The target is a DUF6673 domain-containing protein.

Target sequence: MAQPLSCGGGFMRPTEQCRGSTGGPHTRKEDIVMLTVLGKEIDFDVTSPADMQRYLDAEAAMQRAAASLPPDPNPAAMATMEGLRAYQDYLAAQCKLLTDFIDTAFGDGTCNALLGPKTSLSTLLDVMEALHDAISSQGVQYAQRFAAYKPNRATRRKAAK

Starting minibinder: MKSLIELVREVAEEIKEQAKQLFDEEEFEIAEEEIDSITEQFIQIIIENDLDDDDDDDLKEEILQIFYPTLIFIIPFLYFIARYKRRRRR

A model of the two together, with the target as the first chain:
């Protein structure tokens, strides 16, 4: 297992035709559980300190941006051009808040990879649900993996003595 | 000395109390349901694998180092999901 990269039978090594063939996560897909979100793989690890820091930075930026959100639109004002424009500005601000959070937390271009260039509040919230499910599943999978490698209780008690 | 199951439940309750500050009552019910679901999945893993060992602090720490971040990471997602579900209803 230590050398899945050193293929004894030919060079499968590089995906170097890819932009960064030099380093991607590169040959360890069986060693790391990636998030699978809407059929795409996202490099995120709930136990990674670097990913935690990126997440904390994203949350702080989101909190600052949320403080600048326009007020909720008044439905009665939607009968005017001015009210309709305010509603559009509100939708755009909500979409930007979610897009910026996702891209900051999970990497530039994540929303575009998941949804393409056109976004809507509904599809961004679908992404948020999918991310929630993937992250919680990753945490559960790590606990299952940890449990699979631990000796049973009787063995652990003997070893601790 | 608290069992691992007791510690997992205590962490979940602490996170729910912190989350309560972010949600109204209806939003919190949605978020609580999701936090409880994840919590019970971890507890099931602990039971099925006989990990509930009162005397093994290293084991407790290892599980909590997975569990706590998992719950922390989902809070912002639950906040938006719960608010969206509420808005969609009216």
């Amino acid at each position: 297992m230590a050398q899945p990269l050193s293929c004894g039978g030919g060079f499968m090594r590089p995906t170097e035709q890819c932009r960064g063939s030099t380093g991607g996560p590169h040959t360890r897909k069986e060693d790391i559980v990636m998030l699978t979100v809407l059929g795409k793989e996202i490099d995120f690890d709930v136990t990674s300190p670097a990913d935690m820091q990126r997440y904390l930075d994203a949350e702080a930026a989101m909190q600052r941006a949320a403080a600048s959100l326009p007020p909720d639109p008044n439905p009665a004002a939607m009968a005017t051009m001015e009210g309709l424009r305010a509603y559009q500005d509100y939708l755009a601000a909500q979409c930007k808040l979610l897009t910026d959070f996702i891209d900051t937390a999970f990497g530039d271009g994540t929303c575009n990879a998941l949804l393409g260039p056109k976004t809507s509040l509904s599809t961004l919230l679908d992404v948020m649900e999918a991310l929630h499910d993937a992250i919680s599943s990753q945490g559960v999978q790590y606990a299952q993996r940890f449990a699979a490698y631990k000796p049973n209780r009787a063995t652990r008690r003997k070893a601790a003595k | 000395m608290k069992s691992l199951i007791e510690l997992v439940r205590e962490v979940a309750e602490e996170i729910k109390e912190q989350a309560k500050q972010l949600f109204d009552e209806e939003e919190f019910e949605i978020a609580e349901e999701e936090i409880d679901s994840i919590t019970e999945q971890f507890i099931q893993i602990i039971i099925e694998n006989d990990l509930d060992d009162d005397d093994d602090d290293d084991l407790k720490e290892e599980i909590l180092q997975i569990f706590y971040p998992t719950l922390i990471f989902i809070i912002p997602f639950l906040y938006f999901i719960a608010r969206y579900k509420r808005r969609r209803r009216r």

All structures and outcomes here were computed, and none was tested in the lab.

The first mutant changed isoleucine 66 to leucine in the binder's third helix, where isoleucine lay against the target's Gly139 and Tyr142. It was predicted to bind more weakly. The binder shifted, and leucine met Tyr142, Ala143 and Phe146 but left Gly139. Both side chains are equally greasy, so shape was the likely problem.

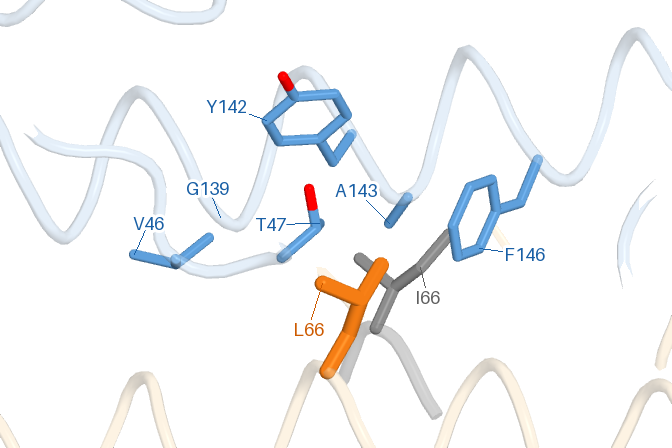
Isoleucine 66 to leucine near the target's Gly139, Tyr142 and Phe146, with the old side chain gray, the new one orange and target residues blue. Here and below, any dashes link polar atoms that lie close in one sampled model; only those that persist from model to model count as bonds in the text.

Earlier in that helix, Leu59 rested on the target's Phe146 and Lys150. Changing leucine 59 to tyrosine left the prediction about level. The ring kept the same partners, and its extra bulk apparently added nothing.

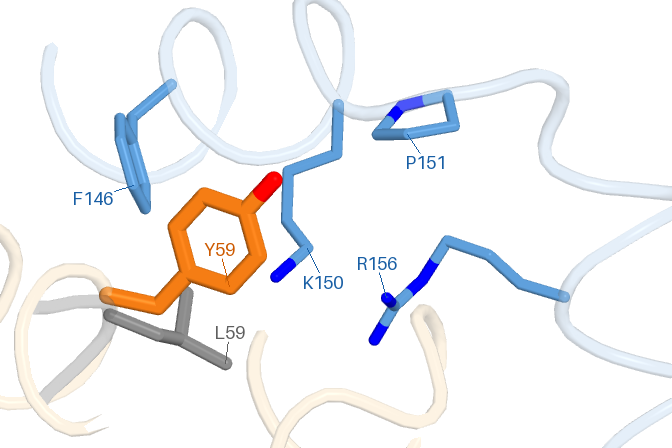
Leucine 59 to tyrosine by the target's Phe146 and Lys150, with the old binder overlaid on the new pose.

Next came isoleucine 72 to arginine, at a third-helix position that only grazed the target's Tyr55. This mutant came out ahead in the prediction and became the best design so far. Arginine formed a salt bridge with the target's Glu59, probably turning an underused hydrophobic position into a useful charge pair.

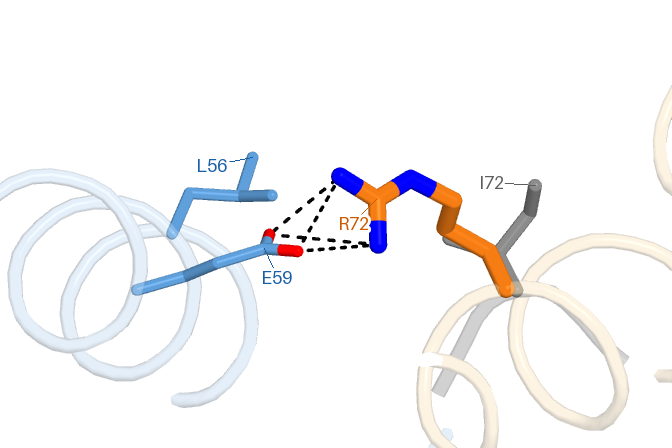
Isoleucine 72 to arginine beside the target's Leu56 and Glu59.

One mutant combined phenylalanine 42 to tryptophan, aspartate 50 to asparagine, leucine 51 to valine and phenylalanine 80 to tryptophan. Phe42, in the second helix, had covered the target's Gly139, Val140 and Ala143. In the following loop, Asp50 brushed Lys150 and Leu51 touched Ala147 and Lys150, while Phe80, in the third helix, sat among Met62, Leu97, Leu98 and Met128. The result was far inferior by the score. The binder could not be placed reliably, leaving crowding by the tryptophans only a guess.

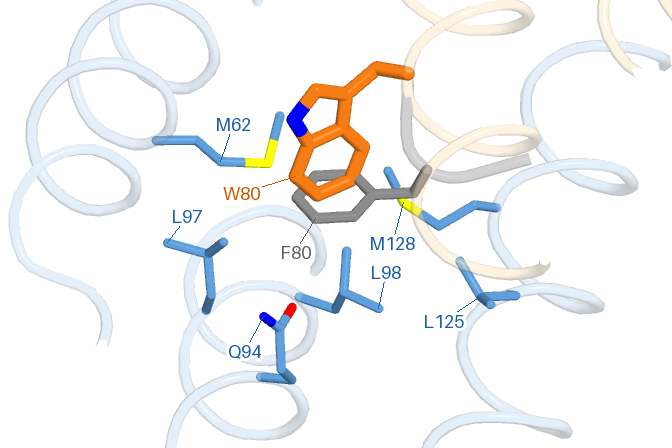
Phenylalanine 80 to tryptophan, with the target's Met62, Leu97, Leu98 and Met128.

The third helix then took glutamate 62 to alanine, isoleucine 66 to methionine, phenylalanine 73 to leucine and tyrosine 84 to arginine. On the target, Glu62 had touched Phe146; Ile66, Gly139 and Tyr142; Phe73, Phe44, Val46, Met52 and Tyr55; and Tyr84, Leu125. Predicted to bind more tightly, this became the best design so far.

Ala62 stayed on Phe146, Met66 added Val46 and Phe146, and Leu73 traded Val46 for Ile135 while keeping a backbone hydrogen bond to Tyr55. Arg84 retained Leu125, hydrogen-bonded to Ser122 and formed salt bridges with Asp126 and Glu129. Methionine's flexible reach and arginine's charge may both have helped, but neither was tested alone.

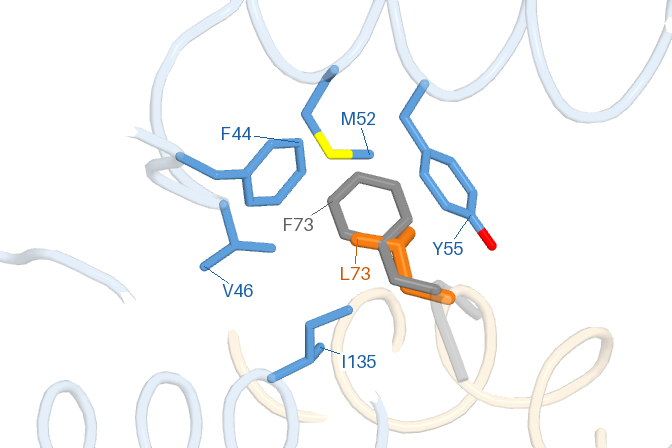
Phenylalanine 73 to leucine among the target's Phe44, Met52, Tyr55 and Ile135.

The next mutant carried leucine 51 to isoleucine, aspartate 55 to serine, leucine 59 to methionine and leucine 73 to alanine. In the loop, Leu51 had skimmed the target's Ala147 and Arg153, and Asp55 had paired with Arg156. Leu59 lay on Phe146 and Lys150, and Leu73 in the patch around Tyr55. Predicted binding hardly changed. Ile51 still skimmed Ala147, Met59 kept its partners, Ser55 lost the salt bridge, and Ala73 gave up Phe44 and Ile135. New packing by the binder's Pro69 and Arg72 may have compensated.

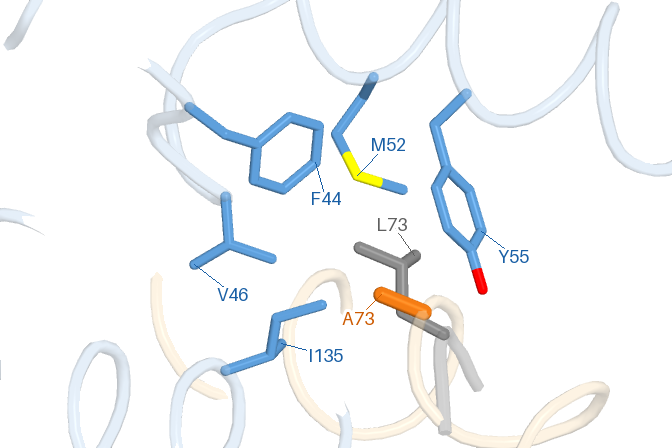
Leucine 73 to alanine, with the target's Phe44, Met52, Tyr55 and Ile135.

Glutamate 61 to glutamine altered a third-helix residue with no lasting hold on the target. The prediction was essentially a tie. Glutamine found no partner either, which may explain the indifference, although the binder shifted and its Asp54 lost a salt bridge to the target's Lys150.

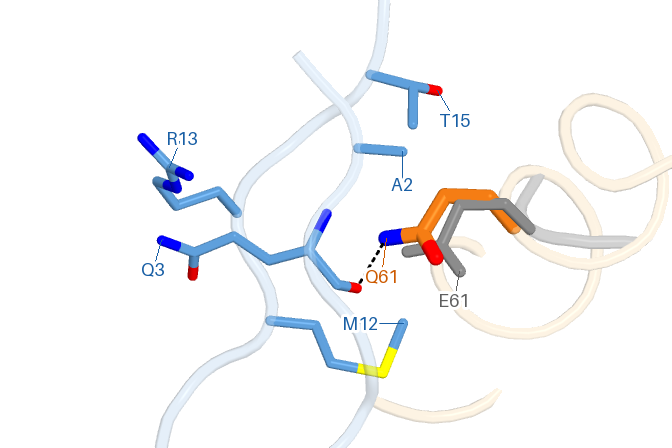
Glutamate 61 to glutamine with the target's Met12 and Arg13, the old binder overlaid on the new pose.

Another mutant brought together glutamine 41 to methionine, phenylalanine 42 to histidine, phenylalanine 80 to leucine and arginine 84 to methionine. Gln41 and Phe42 had shared the target's Val140, Phe80 had sat by Met62 and Leu98, and Arg84 had paired with Asp126 and Glu129. It came out far behind in the prediction. Met41 and His42 touched only Val140, and Leu80 stayed in its hydrophobic patch. Met84 found nonpolar neighbors, including Leu97 and Leu98, but could not replace arginine's polar bonds, a plausible part of the loss.

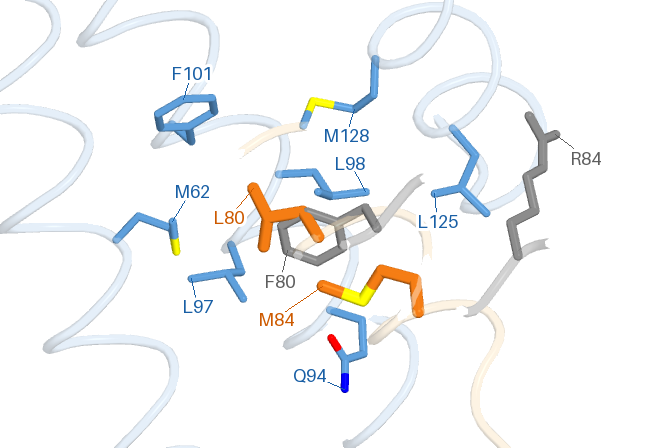
Phenylalanine 80 to leucine and arginine 84 to methionine near the target's Leu97, Leu98 and Leu125.

Alanine 62 to aspartate, threonine 70 to asparagine, leucine 78 to glutamine and arginine 84 to tyrosine followed, all in the third helix. The old residues had contacted the target's Phe146, Gly139, His132 and the acidic pair Asp126 and Glu129, respectively. Binding was predicted to be much weaker. Asp62 set a charge against Phe146, Asn70 hydrogen-bonded to the backbone of Ile135 and Ser136, Gln78 nearly lost His132, and Tyr84 kept only Leu125. Losing arginine's salt bridges was again a suspect.

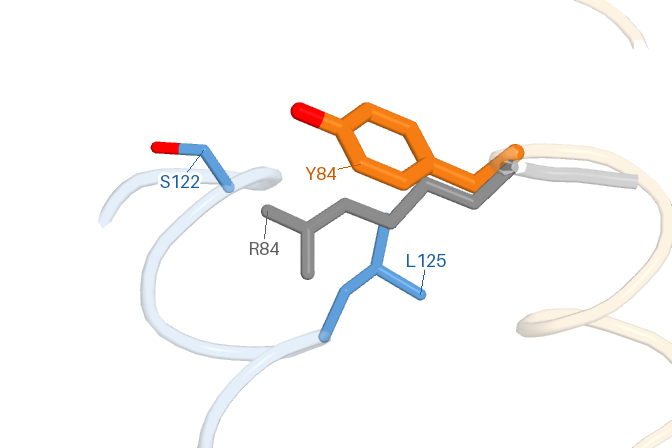
Arginine 84 to tyrosine by the target's Ser122 and Leu125, with the old binder overlaid on the new pose.

Then came isoleucine 45 to valine, asparagine 49 to phenylalanine, aspartate 50 to glutamate and arginine 83 to lysine. In the second helix, Ile45 had touched the target's Ala143 and Gln144, and Asn49 its Ala147 and Arg153. Asp50 had paired with Arg157, and Arg83, in the third helix, with Asp72. By the score, little changed. Val45 kept its partners and Phe49 lay on Ala147 and Ala148, while both salt bridges vanished. Perhaps those bridges were worth little, or the new packing offset them.

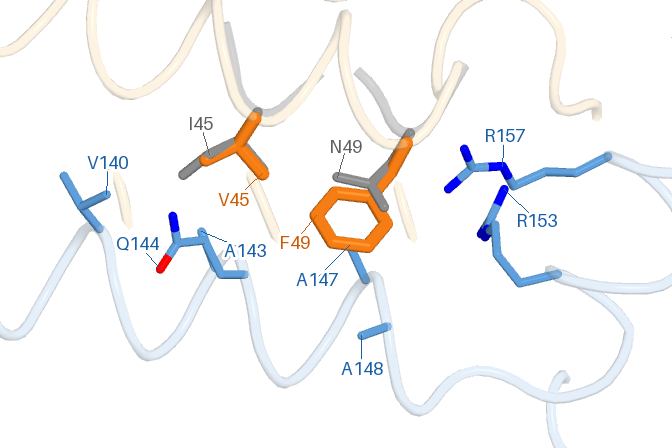
Asparagine 49 to phenylalanine and isoleucine 45 to valine along the target's Ala143, Gln144, Ala147 and Ala148.

A further mutant had isoleucine 45 to serine, leucine 51 to glutamine, aspartate 56 to glycine and leucine 73 to valine. Ile45 had rested on the target's Ala143 and Gln144, Leu51 had grazed Ala147, the loop's Asp56 had paired with Lys150, and Leu73 had reached Phe44. It fell far behind in the prediction. Ser45 lost Ala143, Gln51 and Gly56 had no stable partners, and Val73 lost Phe44. Since alanine had been tolerated at 73, smaller size there seemed an unlikely explanation. The binder's Leu59 and Ile63 also left Phe146, which may have mattered more.

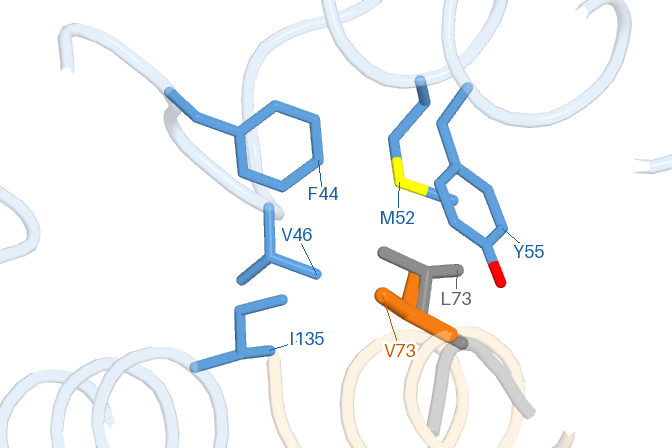
Leucine 73 to valine, with the target's Phe44, Met52, Tyr55 and Ile135.

Phenylalanine 80 to valine was tried alone, replacing the ring that touched the target's Met62, Leu98, Leu125 and Met128. This mutant was inferior by the score. Valine reached only Leu125 and Met128, so it was probably too short to fill the hydrophobic patch.

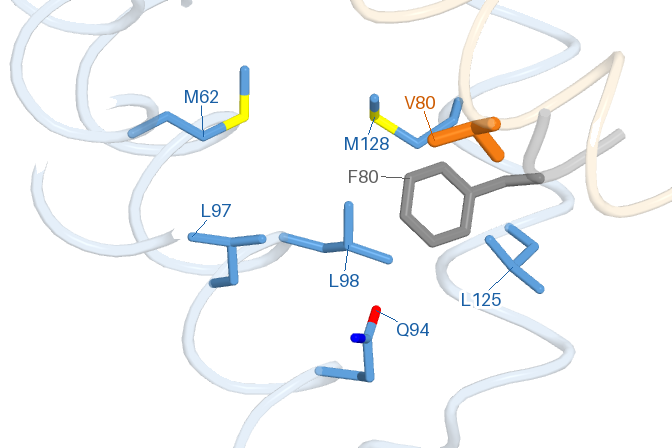
Phenylalanine 80 to valine among the target's Met62, Leu98, Leu125 and Met128.

The next set was leucine 59 to aspartate, threonine 70 to glutamine, phenylalanine 77 to isoleucine and arginine 87 to histidine. Leu59 had covered the target's Phe146 and Lys150, and Thr70 its Gly139. Phe77, in the third helix, had reached Tyr55, Phe101, Phe106, Met128, Leu131, His132 and Ile135, while Arg87, in the tail, hydrogen-bonded to Tyr90. The mutant was predicted to bind far more weakly.

Asp59 swapped its packing for a salt bridge to Arg153, and Gln70 added a hydrogen bond to the Ser136 backbone. Ile77 kept only Met128, Leu131 and His132, and His87 let go. Tyrosine and methionine had been tolerated at 59, so losing a hydrophobic side chain there was one plausible cost.

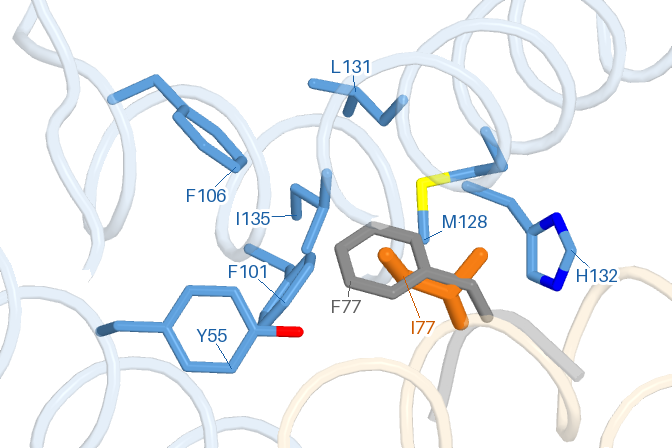
Phenylalanine 77 to isoleucine, with the target's Phe101, Met128, Leu131 and His132.

Phenylalanine 77 to isoleucine appeared again, with proline 69 to threonine, isoleucine 81 to valine and arginine 87 to glycine. Pro69 and Ile81 sat in the third helix, the former grazing the target's Val46 and the latter touching Glu129 and His132; Phe77 and Arg87 were as before. Superior by the score, this became the best design so far.

Thr69 settled on Met52, Ile77 again held Met128, Leu131 and His132, Val81 kept only Glu129, and Gly87 had no partner. These mostly reduced contacts did not explain the gain, though removing a proline may have relaxed the helix. Isoleucine at 77 was evidently compatible with a better prediction.

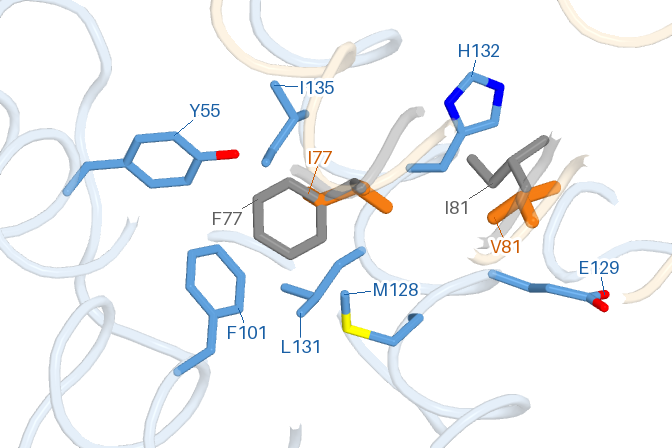
Phenylalanine 77 to isoleucine and isoleucine 81 to valine near the target's Met128, Glu129 and His132.

In the loop, aspartate 54 to glutamate lengthened a side chain that leaned on the target's Lys150. Predicted binding stayed about the same. Glutamate made a salt bridge with that lysine, but such pairs may gain little on a flexible loop.

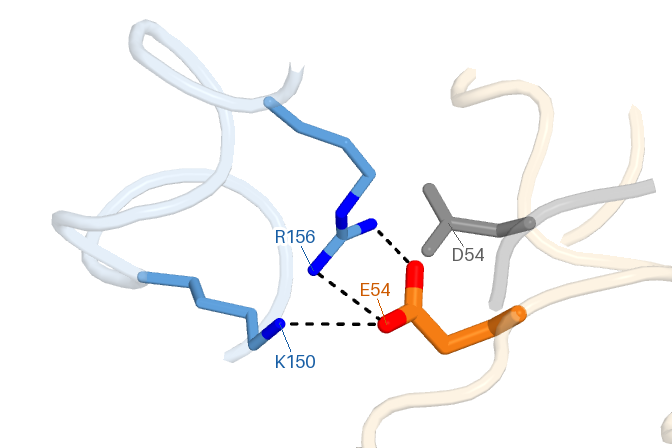
Aspartate 54 to glutamate beside the target's Lys150 and Arg156.

Another mutant joined glutamate 34 to alanine, aspartate 50 to tyrosine, leucine 73 to phenylalanine and isoleucine 77 to valine. Glu34, in the second helix, had touched the target's His132, Asp50 had no regular partner, Leu73 spanned Phe44 to Ile135, and Ile77 lay on Met128, Leu131 and His132. It came out behind in the prediction. Ala34 nearly lost His132, Tyr50 found nothing, Phe73 traded Ile135 for Leu56, and Val77 kept its partners. Thinner packing around His132 and Ile135 may have been responsible.

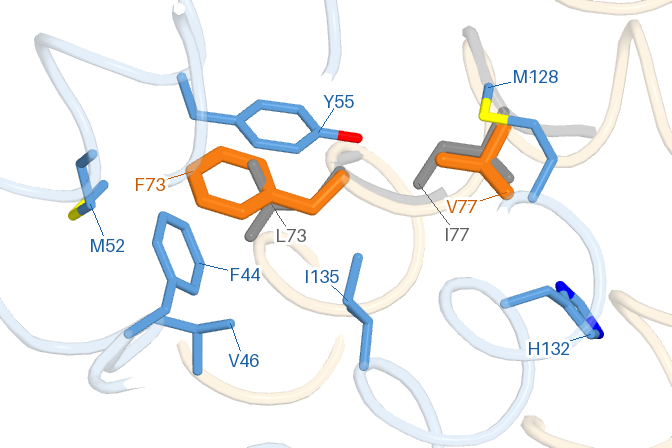
Leucine 73 to phenylalanine and isoleucine 77 to valine, with the target's Tyr55, Met128, His132 and Ile135.

The best design overall was the mutant that introduced Thr69, Ile77, Val81 and Gly87, carrying forward Arg72, Ala62, Met66, Leu73 and Arg84. It had a confidently modelled interface and was predicted to bind far more tightly than the starting design.

Final sequence: MKSLIELVREVAEEIKEQAKQLFDEEEFEIAEEEIDSITEQFIQIIIENDLDDDDDDDLKEAILQMFYTTLRLIIPILYFVARRKRGRRR

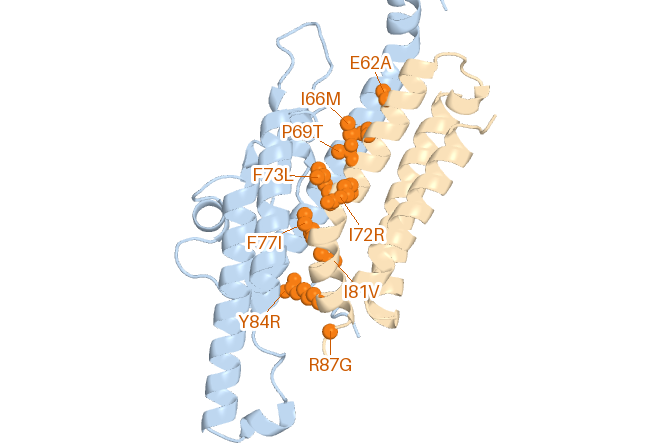
The final complex, with the target pale blue, the binder pale orange and side chains that differ from the start as orange spheres.

For this target, the predictions favor a mostly hydrophobic third helix: a nonpolar or aromatic residue at binder position 59 against the target's Phe146, methionine at 66 by Tyr142, leucine at 73 by Tyr55, isoleucine at 77 by Leu131, and phenylalanine at 80 among Met62, Leu98 and Met128. In the second helix, they favor keeping Phe42 and a small branched hydrophobic residue at 45, both against the target's Ala143. They also favor arginine at 72 facing the target's Glu59, and at 84 facing Asp126 and Glu129, whereas salt bridges from the loop seemed to add little.

The clearest mutations to avoid, each tested alone, are leucine at 66 and valine at 80. Aspartate at 59, serine at 45, replacing Phe42 and removing the charge at 84 also look unfavorable, though that evidence comes only from combined mutations.